# Nanobody substitutions against a Paenibacillus DNA modification methylase

Target, DNA modification methylase from Paenibacillus: MNITYGDIIQLGRHRLVCGDSTITEDIDKLMEGRKADMCFTDPPYTAFGSSTGLKNVVDTKMIEPFLRATLSNLKDAVKEFGHLYITCDYRTYHAWRNWADKIYLPLKNIIVWVKAEGGGFGSNYTNCHEFIMFYHREPDANKIASHARRNGIKTILGKGNVWRFNKVCRKLSEKLHNAEKPLQMVVGAIQNSSEPGDVVIDFFGGSGTTLIACEQTDRTCYMMEIDPDYCQTIIERWEKETGGKARIISR

Starting nanobody (numbered sequentially, not by an antibody scheme): QVQLVETGGGLVQAGGSLRLSCAASGRAFNLYTMAWFRQAPGTEREFVALIFRRGKTDYADSVKGRFVISRDNDKNMAYLQMNSLKSEDTAIYYCGALVVLRDPYTGRAYFASYWGQGTQVTVSS

The two are predicted to dock like this:
Amino acid sequence: MNITYGDIIQLGRHRLVCGDSTITEDIDKLMEGRKADMCFTDPPYTAFGSSTGLKNVVDTKMIEPFLRATLSNLKDAVKEFGHLYITCDYRTYHAWRNWADKIYLPLKNIIVWVKAEGGGFGSNYTNCHEFIMFYHREPDANKIASHARRNGIKTILGKGNVWRFNKVCRKLSEKLHNAEKPLQMVVGAIQNSSEPGDVVIDFFGGSGTTLIACEQTDRTCYMMEIDPDYCQTIIERWEKETGGKARIISR
Amino acid sequence: QVQLVETGGGLVQAGGSLRLSCAASGRAFNLYTMAWFRQAPGTEREFVALIFRRGKTDYADSVKGRFVISRDNDKNMAYLQMNSLKSEDTAIYYCGALVVLRDPYTGRAYFASYWGQGTQVTVSS
Repeated sequence: MNITYGDIIQLGRHRLVCGDSTITEDIDKLMEGRKADMCFTDPPYTAFGSSTGLKNVVDTKMIEPFLRATLSNLKDAVKEFGHLYITCDYRTYHAWRNWADKIYLPLKNIIVWVKAEGGGFGSNYTNCHEFIMFYHREPDANKIASHARRNGIKTILGKGNVWRFNKVCRKLSEKLHNAEKPLQMVVGAIQNSSEPGDVVIDFFGGSGTTLIACEQTDRTCYMMEIDPDYCQTIIERWEKETGGKARIISR
Repeated sequence: QVQLVETGGGLVQAGGSLRLSCAASGRAFNLYTMAWFRQAPGTEREFVALIFRRGKTDYADSVKGRFVISRDNDKNMAYLQMNSLKSEDTAIYYCGALVVLRDPYTGRAYFASYWGQGTQVTVSS
């Protein structure tokens, strides 16, 4: 299947757009006027450089407009009272947090994903964790009544914010890139923050872990991925998982 | 690899106008956010303007209303029209590009940026 930018793909009940999370028109193509019940997404980090051979010291002033557009689009795509799970590392946390505060997207927790194996080499200390920022999509402040906010927001009782999941090792011969985050971690977040039949968004689809988690839990995933090759990877993964056939429904 | 080449710099009198061009090589220019930064002697590089892929723009307060950023995706070009130039606009102007890439080993998304070599703009009184 030849995927190009702008393509809309139907994967059973799920929807994939090859598009850009900073572009409102691409979000509109994905969402078709709907709002998601929750978000789980893994946006870009600052590059480490060494594994790709690229020197990618990124000026923070170039990143901020991207983060602002993306975070604003994520907030607008999620229903009031919905939960947003956004991964980050320590290098990008401040930029996400600063803009979230300005647009009144309250950070309610930082979940620490502890990789059960010893982590990779880090600066002086072995890297053993990543962050998942946990946000509530609250109504605008001038519309908030205390009891209405409490009644509309799902609570997560008896769950800690330290999540221990092994890093998924992939064989060198495999082309799937699902080592980014464990499937069962994403399944857990989706089950905590949504009900069967609910809509989950992910604007940085990658290898499609959020979509597969939605497939396994009877949720509907609306996913965006800008890279056509990763869009093809998502399609292949879903077809292998379900035996179904993905279909381009618009160009 | 993306290469960026700025042209159009030079000497101009205060109140005058100048248009900078940035030619981008490589495929997929339509995926980049394009920006202009500048650096005067003894200062840090500062943001001037940026334009998203589909044309939304942002400007530094010091140039808003005087400078206009634009792009031509068919020609792989970004432009900075500078009007009502002042002596404090004297600087080396750099074209920059921002793209999101994926690490081929981990699949993780990361930011990459590319810079041109810069072009000198000098505003005389």

All structures and binding outcomes here were predicted from modeled interfaces, not measured.

## 1. Phe111Ile

The binder's Phe111, in CDR3, packed against target Pro44, Ile63, Phe66 and Leu67 and shared a backbone hydrogen bond with Tyr45. With isoleucine there, the binder was predicted to bind more weakly than the starting design, which remained the reference.

Ile111 lost Leu67 and the hydrogen bond, and the pose shifted. A smaller, beta-branched side chain may have fitted this hydrophobic pocket poorly.

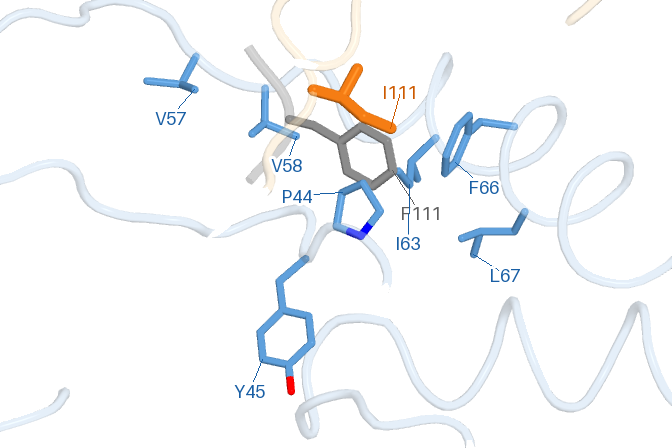
Phe111Ile, with the old side chain gray, the new one orange and target residues, including Pro44, Tyr45 and Phe66, blue. The close-ups each come from a single predicted structure, whose polar contacts are dashed; the text counts only contacts that most of the models share.

## 2. Leu98Phe

Leu98 in CDR3 rested against target Met62. Due to Leu98Phe, the modeled interaction was undermined.

The ring added target Phe66, but binder Arg108 and Phe111 both lost their hydrogen bonds to target Tyr45. The extra bulk probably disturbed the rest of the loop.

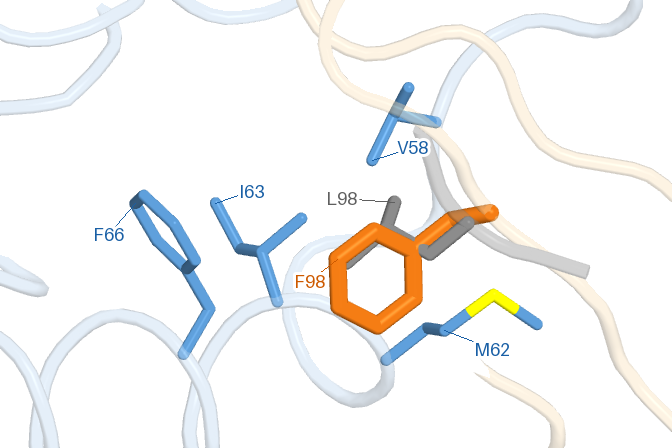
Leu98Phe beside target Met62, Ile63 and Phe66.

## 3. Leu50Met + Leu101Ile + Gly107Leu

Leu50 in CDR2 contacted target Pro65; in CDR3, Leu101 had no stable partner and Gly107 grazed target Tyr230. Predicted binding held steady, and the reference was kept.

Met50 retained Pro65, Ile101 reached target Leu54, and Leu107 met target His177, Ser207 and Tyr230. The added packing brought no net benefit, for reasons the contacts left unclear.

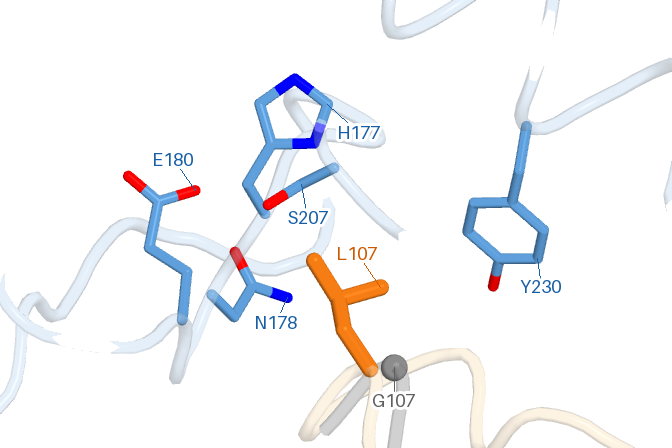
Gly107Leu among target His177, Ser207 and Tyr230.

## 4. Ala112Gln

Ala112 in CDR3 made no lasting target contact. In the prediction, the glutamine mutant looked like a wash and was not adopted.

Gln112 only brushed target Ser51, probably too lightly to matter.

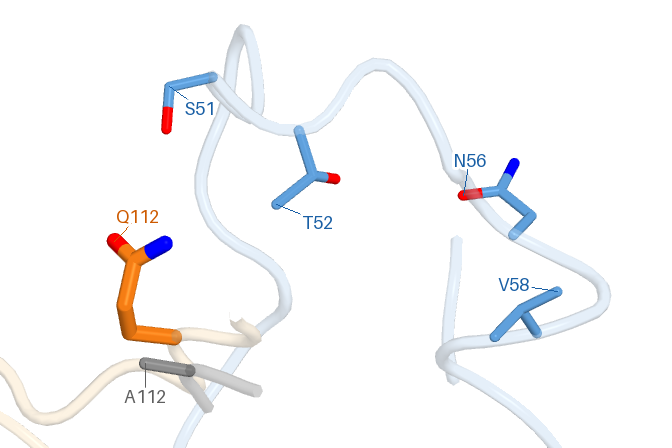
Ala112Gln near target Ser51, Thr52 and Asn56.

## 5. Arg54Leu

Arg54 in CDR2 lay against target Ile23 and formed a salt bridge with Asp26. After Arg54Leu, the binder was expected to hold on about as tightly as the reference, which stayed.

Leucine kept Ile23 without the bridge, while the binder's Gly107 backbone gained a hydrogen bond to target His177. The bridge seemed dispensable, or its loss was offset.

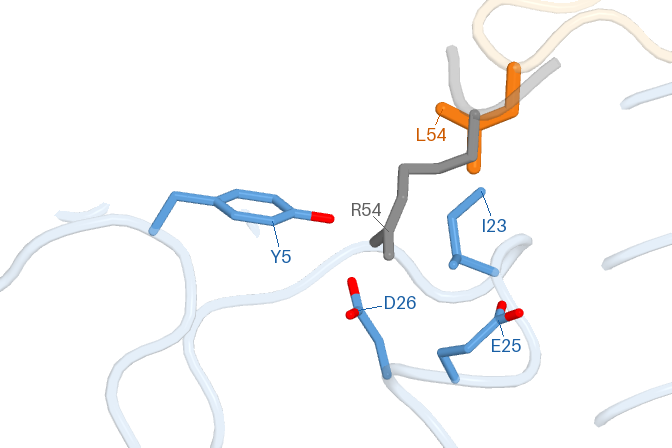
Arg54Leu beside target Ile23 and Asp26.

## 6. Ala109Thr + Tyr110Ser + Phe111Leu

In CDR3, Ala109 touched target Pro44, Tyr110 touched target Ala47, and Phe111 filled the hydrophobic pocket; the first and last also bonded to the target's Tyr45 backbone. This variant was predicted to bind more weakly than the reference.

Both backbone bonds survived and Leu111 added one to target Ala47, but it lost Leu67, and binder Val100 left Pro44. Removing two aromatic rings may have cost packing, though no single substitution could be blamed.

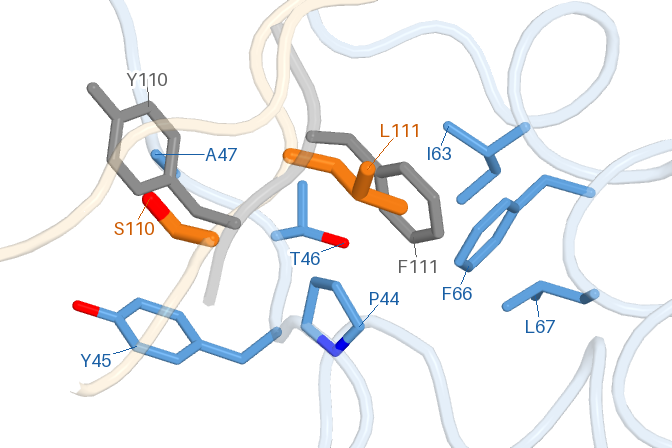
Phe111Leu and Tyr110Ser with target Pro44, Tyr45, Ala47 and Phe66.

## 7. Thr106Ile

Thr106 in CDR3 skimmed target His177 and Glu180. The switch to isoleucine weakened the computed interaction.

Ile106 packed against target Tyr45 and Ala179, while binder Arg108 lost its hydrogen bond to Tyr45. This partly polar site may have suited threonine's hydroxyl better.

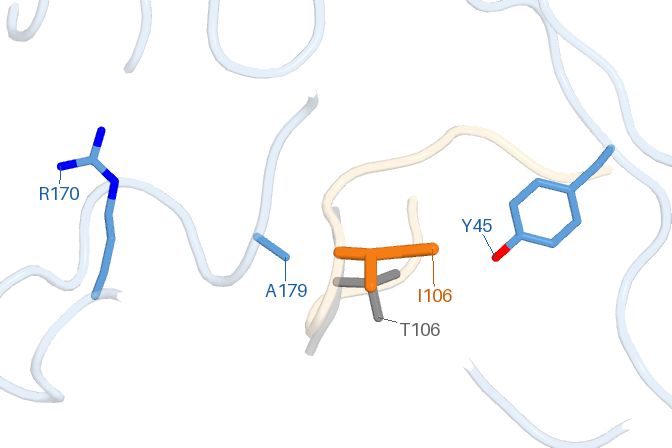
Thr106Ile near target Tyr45, Arg170 and Ala179.

## 8. Ser113Thr

Ser113 in CDR3 hydrogen-bonded to the backbone of target Val57. Modeled binding stayed level with the reference, so serine remained.

Thr113 exchanged that bond for packing against target Met62, apparently an even trade.

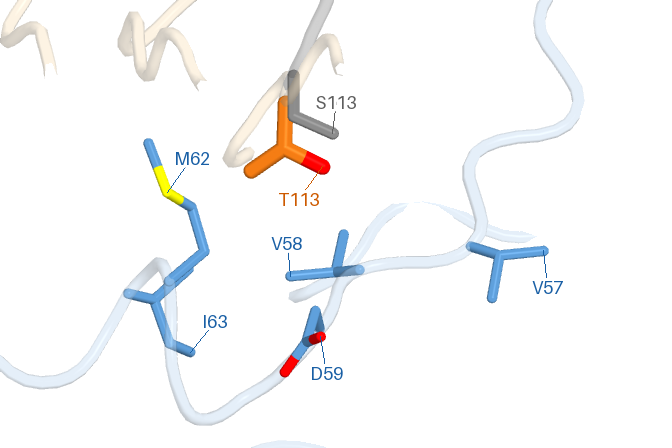
Ser113Thr beside target Val57, Asp59 and Met62.

## 9. Thr33Ile + Phe111Leu + Ser113Pro

Thr33 in CDR1 lacked a consistent partner, while binder Phe111 occupied the pocket and Ser113 bonded to target Val57. The mutant looked like an improvement in the model and became the reference.

The pose shifted. Ile33 reached target Phe66, Leu111 kept the pocket contacts except Leu67, and Pro113 met target Leu54, Asp59 and Met62. Broader nonpolar coverage plausibly helped, but the three contributions could not be separated.

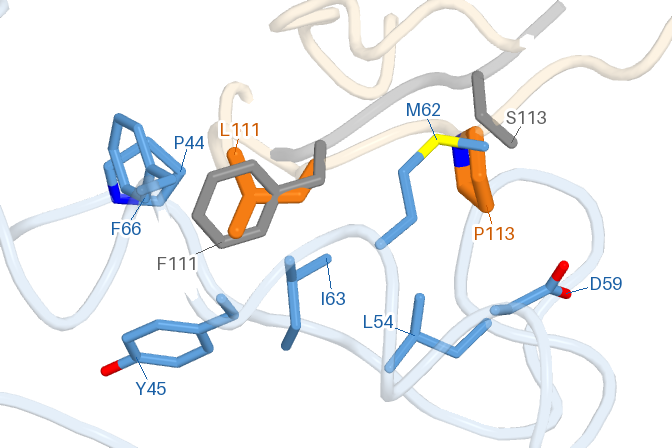
Phe111Leu and Ser113Pro with target Pro44, Leu54, Met62 and Phe66.

## 10. Arg54Leu

In the new reference, binder Arg54 leaned on target Tyr5 and Ile23. After Arg54Leu, the binder was predicted to hold on more loosely.

Leucine kept only Ile23, the pose moved, and binder Phe37 and Phe52 lost target Met62 and Thr22, respectively. Since this substitution was neutral in step 5, its effect seemed to depend on the surrounding design.

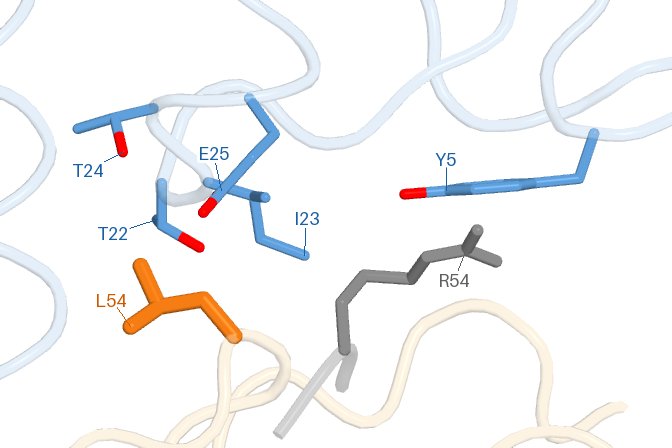
Arg54Leu near target Tyr5, Thr22 and Ile23.

## 11. Tyr110Gln

Tyr110 in CDR3 sat against target Ala47. With glutamine, computed binding was weaker than for the reference.

Gln110 touched target Tyr45 and Ala47, but binder Val100 lost target Pro44 and binder Phe52 lost target Pro65. The ring may have helped position the binding loops.

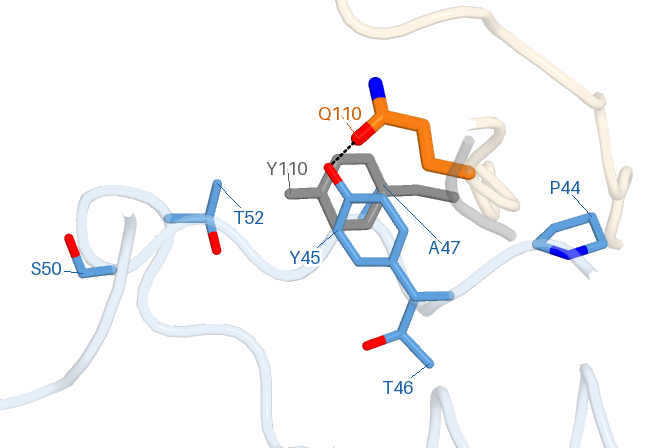
Tyr110Gln beside target Tyr45, Thr46 and Ala47.

## 12. Arg53His + Leu98Met + Arg108Leu

Arg53 in CDR2 formed a salt bridge with target Asp20 and touched Ile226. In CDR3, Leu98 contacted target Met62 and Ile63, and Arg108 paired with target Asp42 and Glu130. Due to these substitutions, the predicted interaction was severely undermined.

His53 made a hydrogen bond to Asp20 in place of the bridge, Met98 kept only Met62, and Leu108 had no stable contact. The combined loss of charge pairing and packing probably mattered, though no substitution was isolated.

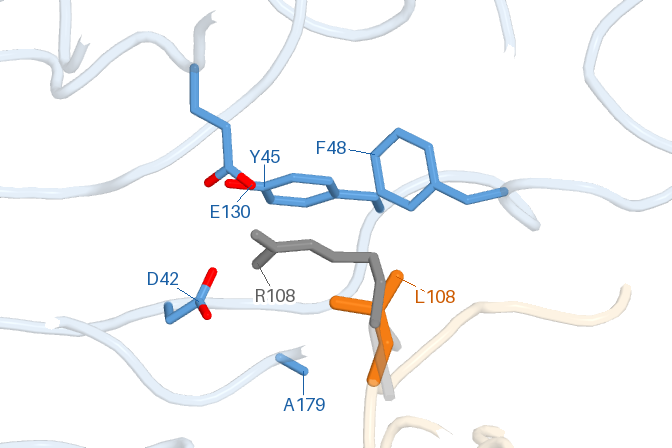
Arg108Leu with target Asp42, Tyr45 and Glu130.

## 13. Arg102Pro

Arg102 in CDR3 made a salt bridge to target Glu225 and lay against Tyr230. With proline, predicted binding deteriorated versus the reference.

Pro102 held neither partner and no other contacts changed, suggesting that the long, positive side chain was useful. Proline may also have strained the loop.

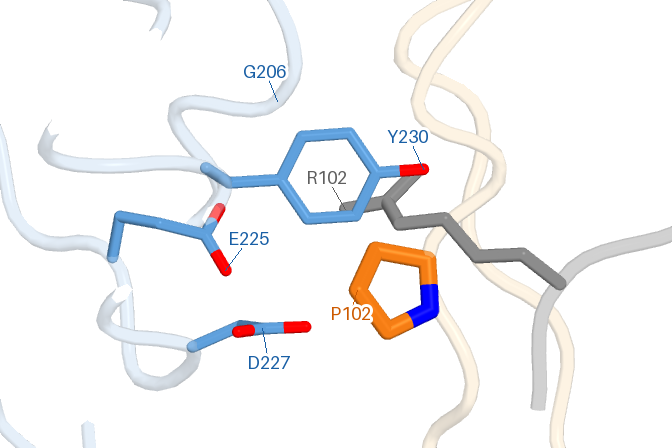
Arg102Pro near target Glu225 and Tyr230.

## 14. Arg54Lys

Binder Arg54 still rested on target Tyr5 and Ile23. The lysine mutant looked like an improvement in the prediction and became the reference.

Lys54 kept Ile23 and formed a salt bridge with target Asp26, despite the like charge of target Lys29 nearby. Binder Arg27 gained bridges to target Asp227 and Asp229, and binder Phe29 met Asp227, so the benefit may have arisen partly in CDR1.

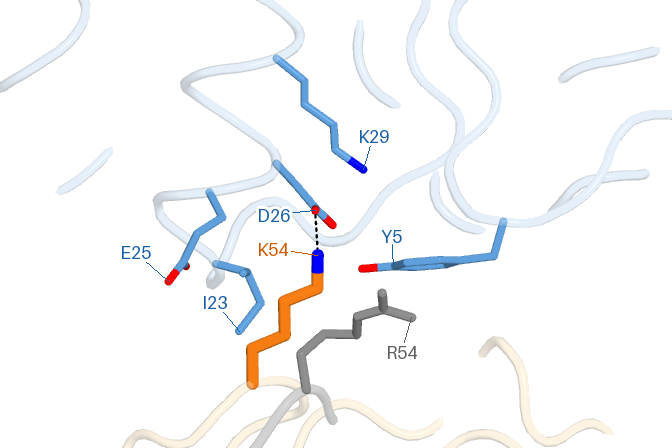
Arg54Lys among target Ile23, Asp26 and Lys29.

## 15. Gly96Phe + Arg102Lys + Leu111Lys

In CDR3, Gly96 grazed target Met62, Arg102 engaged target Glu225 and Tyr230, and Leu111 contacted target Pro44, Tyr45 and Phe66. After these substitutions, the binder was expected to hold on far more loosely than the reference.

Phe96 packed against Met62 and both lysines kept the old partners, but the pose shifted and binder Ile33 lost target Pro65 and Phe66. Burying the charge of Lys111 or crowding by Phe96 could have been responsible; neither was tested alone.

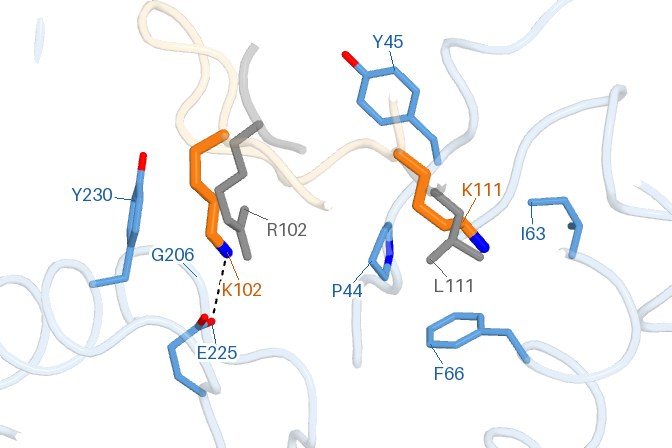
Leu111Lys and Arg102Lys with target Pro44, Phe66, Glu225 and Tyr230.

## 16. Arg108Gln

Binder Arg108 bridged to target Asp42 and Glu130, and both hydrogen-bonded to and packed against Tyr45. The glutamine variant was predicted to bind about as strongly as the reference, which was retained.

Gln108 kept only the Tyr45 packing. The salt bridges may have contributed little once the cost of stripping water from their charges was paid.

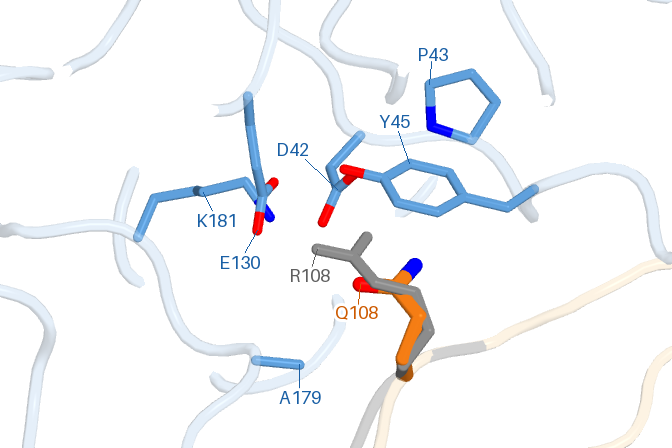
Arg108Gln beside target Asp42, Tyr45 and Glu130.

## 17. Leu31Ile

Leu31 in CDR1 had no persistent target contact. Due to Leu31Ile, the modeled interaction was reinforced, and the substitution was kept.

Ile31 also lacked a stable partner. Binder Leu111 gained a backbone hydrogen bond with target Ala47, while binder Lys54 lost its bridge to target Asp26. The contacts did not clearly explain the gain, which may have come from loop shape.

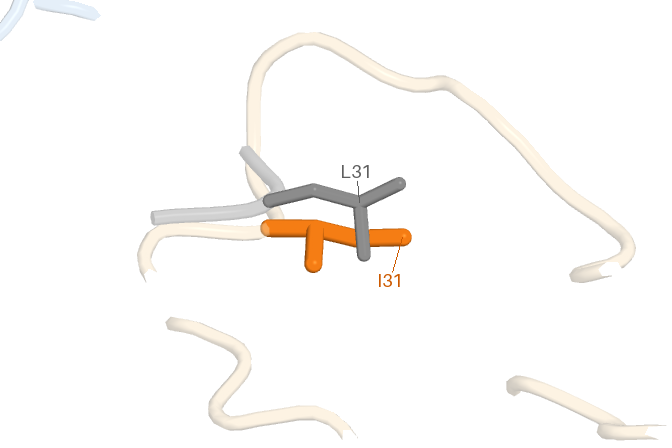
Leu31Ile, with no target residue close enough to be drawn.

## The final design and what the predictions favored

The best design carried Leu31Ile + Thr33Ile + Arg54Lys + Phe111Leu + Ser113Pro. It was predicted to bind far better than the start, with a confidently modeled interface.

Final nanobody: QVQLVETGGGLVQAGGSLRLSCAASGRAFNIYIMAWFRQAPGTEREFVALIFRKGKTDYADSVKGRFVISRDNDKNMAYLQMNSLKSEDTAIYYCGALVVLRDPYTGRAYLAPYWGQGTQVTVSS

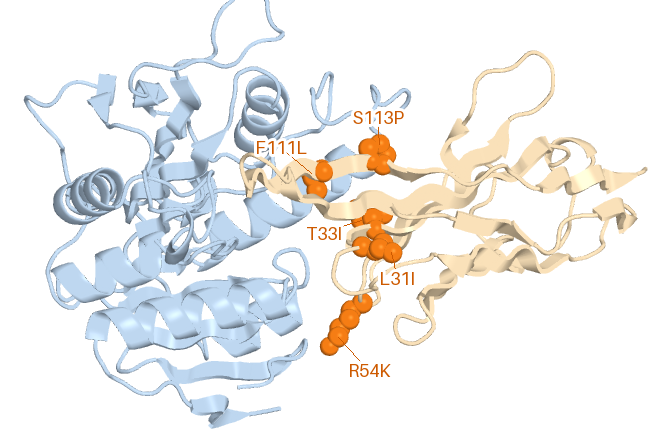
The final complex, with the target pale blue, the binder pale orange and the side chains that differ from the start as orange spheres.

The predictions favored nonpolar side chains at binder positions 33, 98, 100 and 111, covering target Pro44 and the helix bearing Met62 and Phe66. Backbone hydrogen bonds from binder residues 109 and 111 tied CDR3 to the target's Tyr45 loop. Tyrosine was preferred at binder position 110, lysine at 54 and isoleucine at 31, while Ile33, Leu111 and Pro113 were supported only as a set.

Around this core, positive binder residues faced target acids. The evidence was clearest for Arg102 at Glu225 and less direct for Arg53 at Asp20 and Arg27 at Asp229, whereas Arg108 tolerated glutamine.

In the binder, the predictions disfavored phenylalanine at 98, proline at 102, glutamine at 110, isoleucine at 106 or 111 and, after the pose changed, leucine at 54. The largest predicted losses came from combinations that placed lysine in the hydrophobic pocket or removed Arg53 and Arg108 together.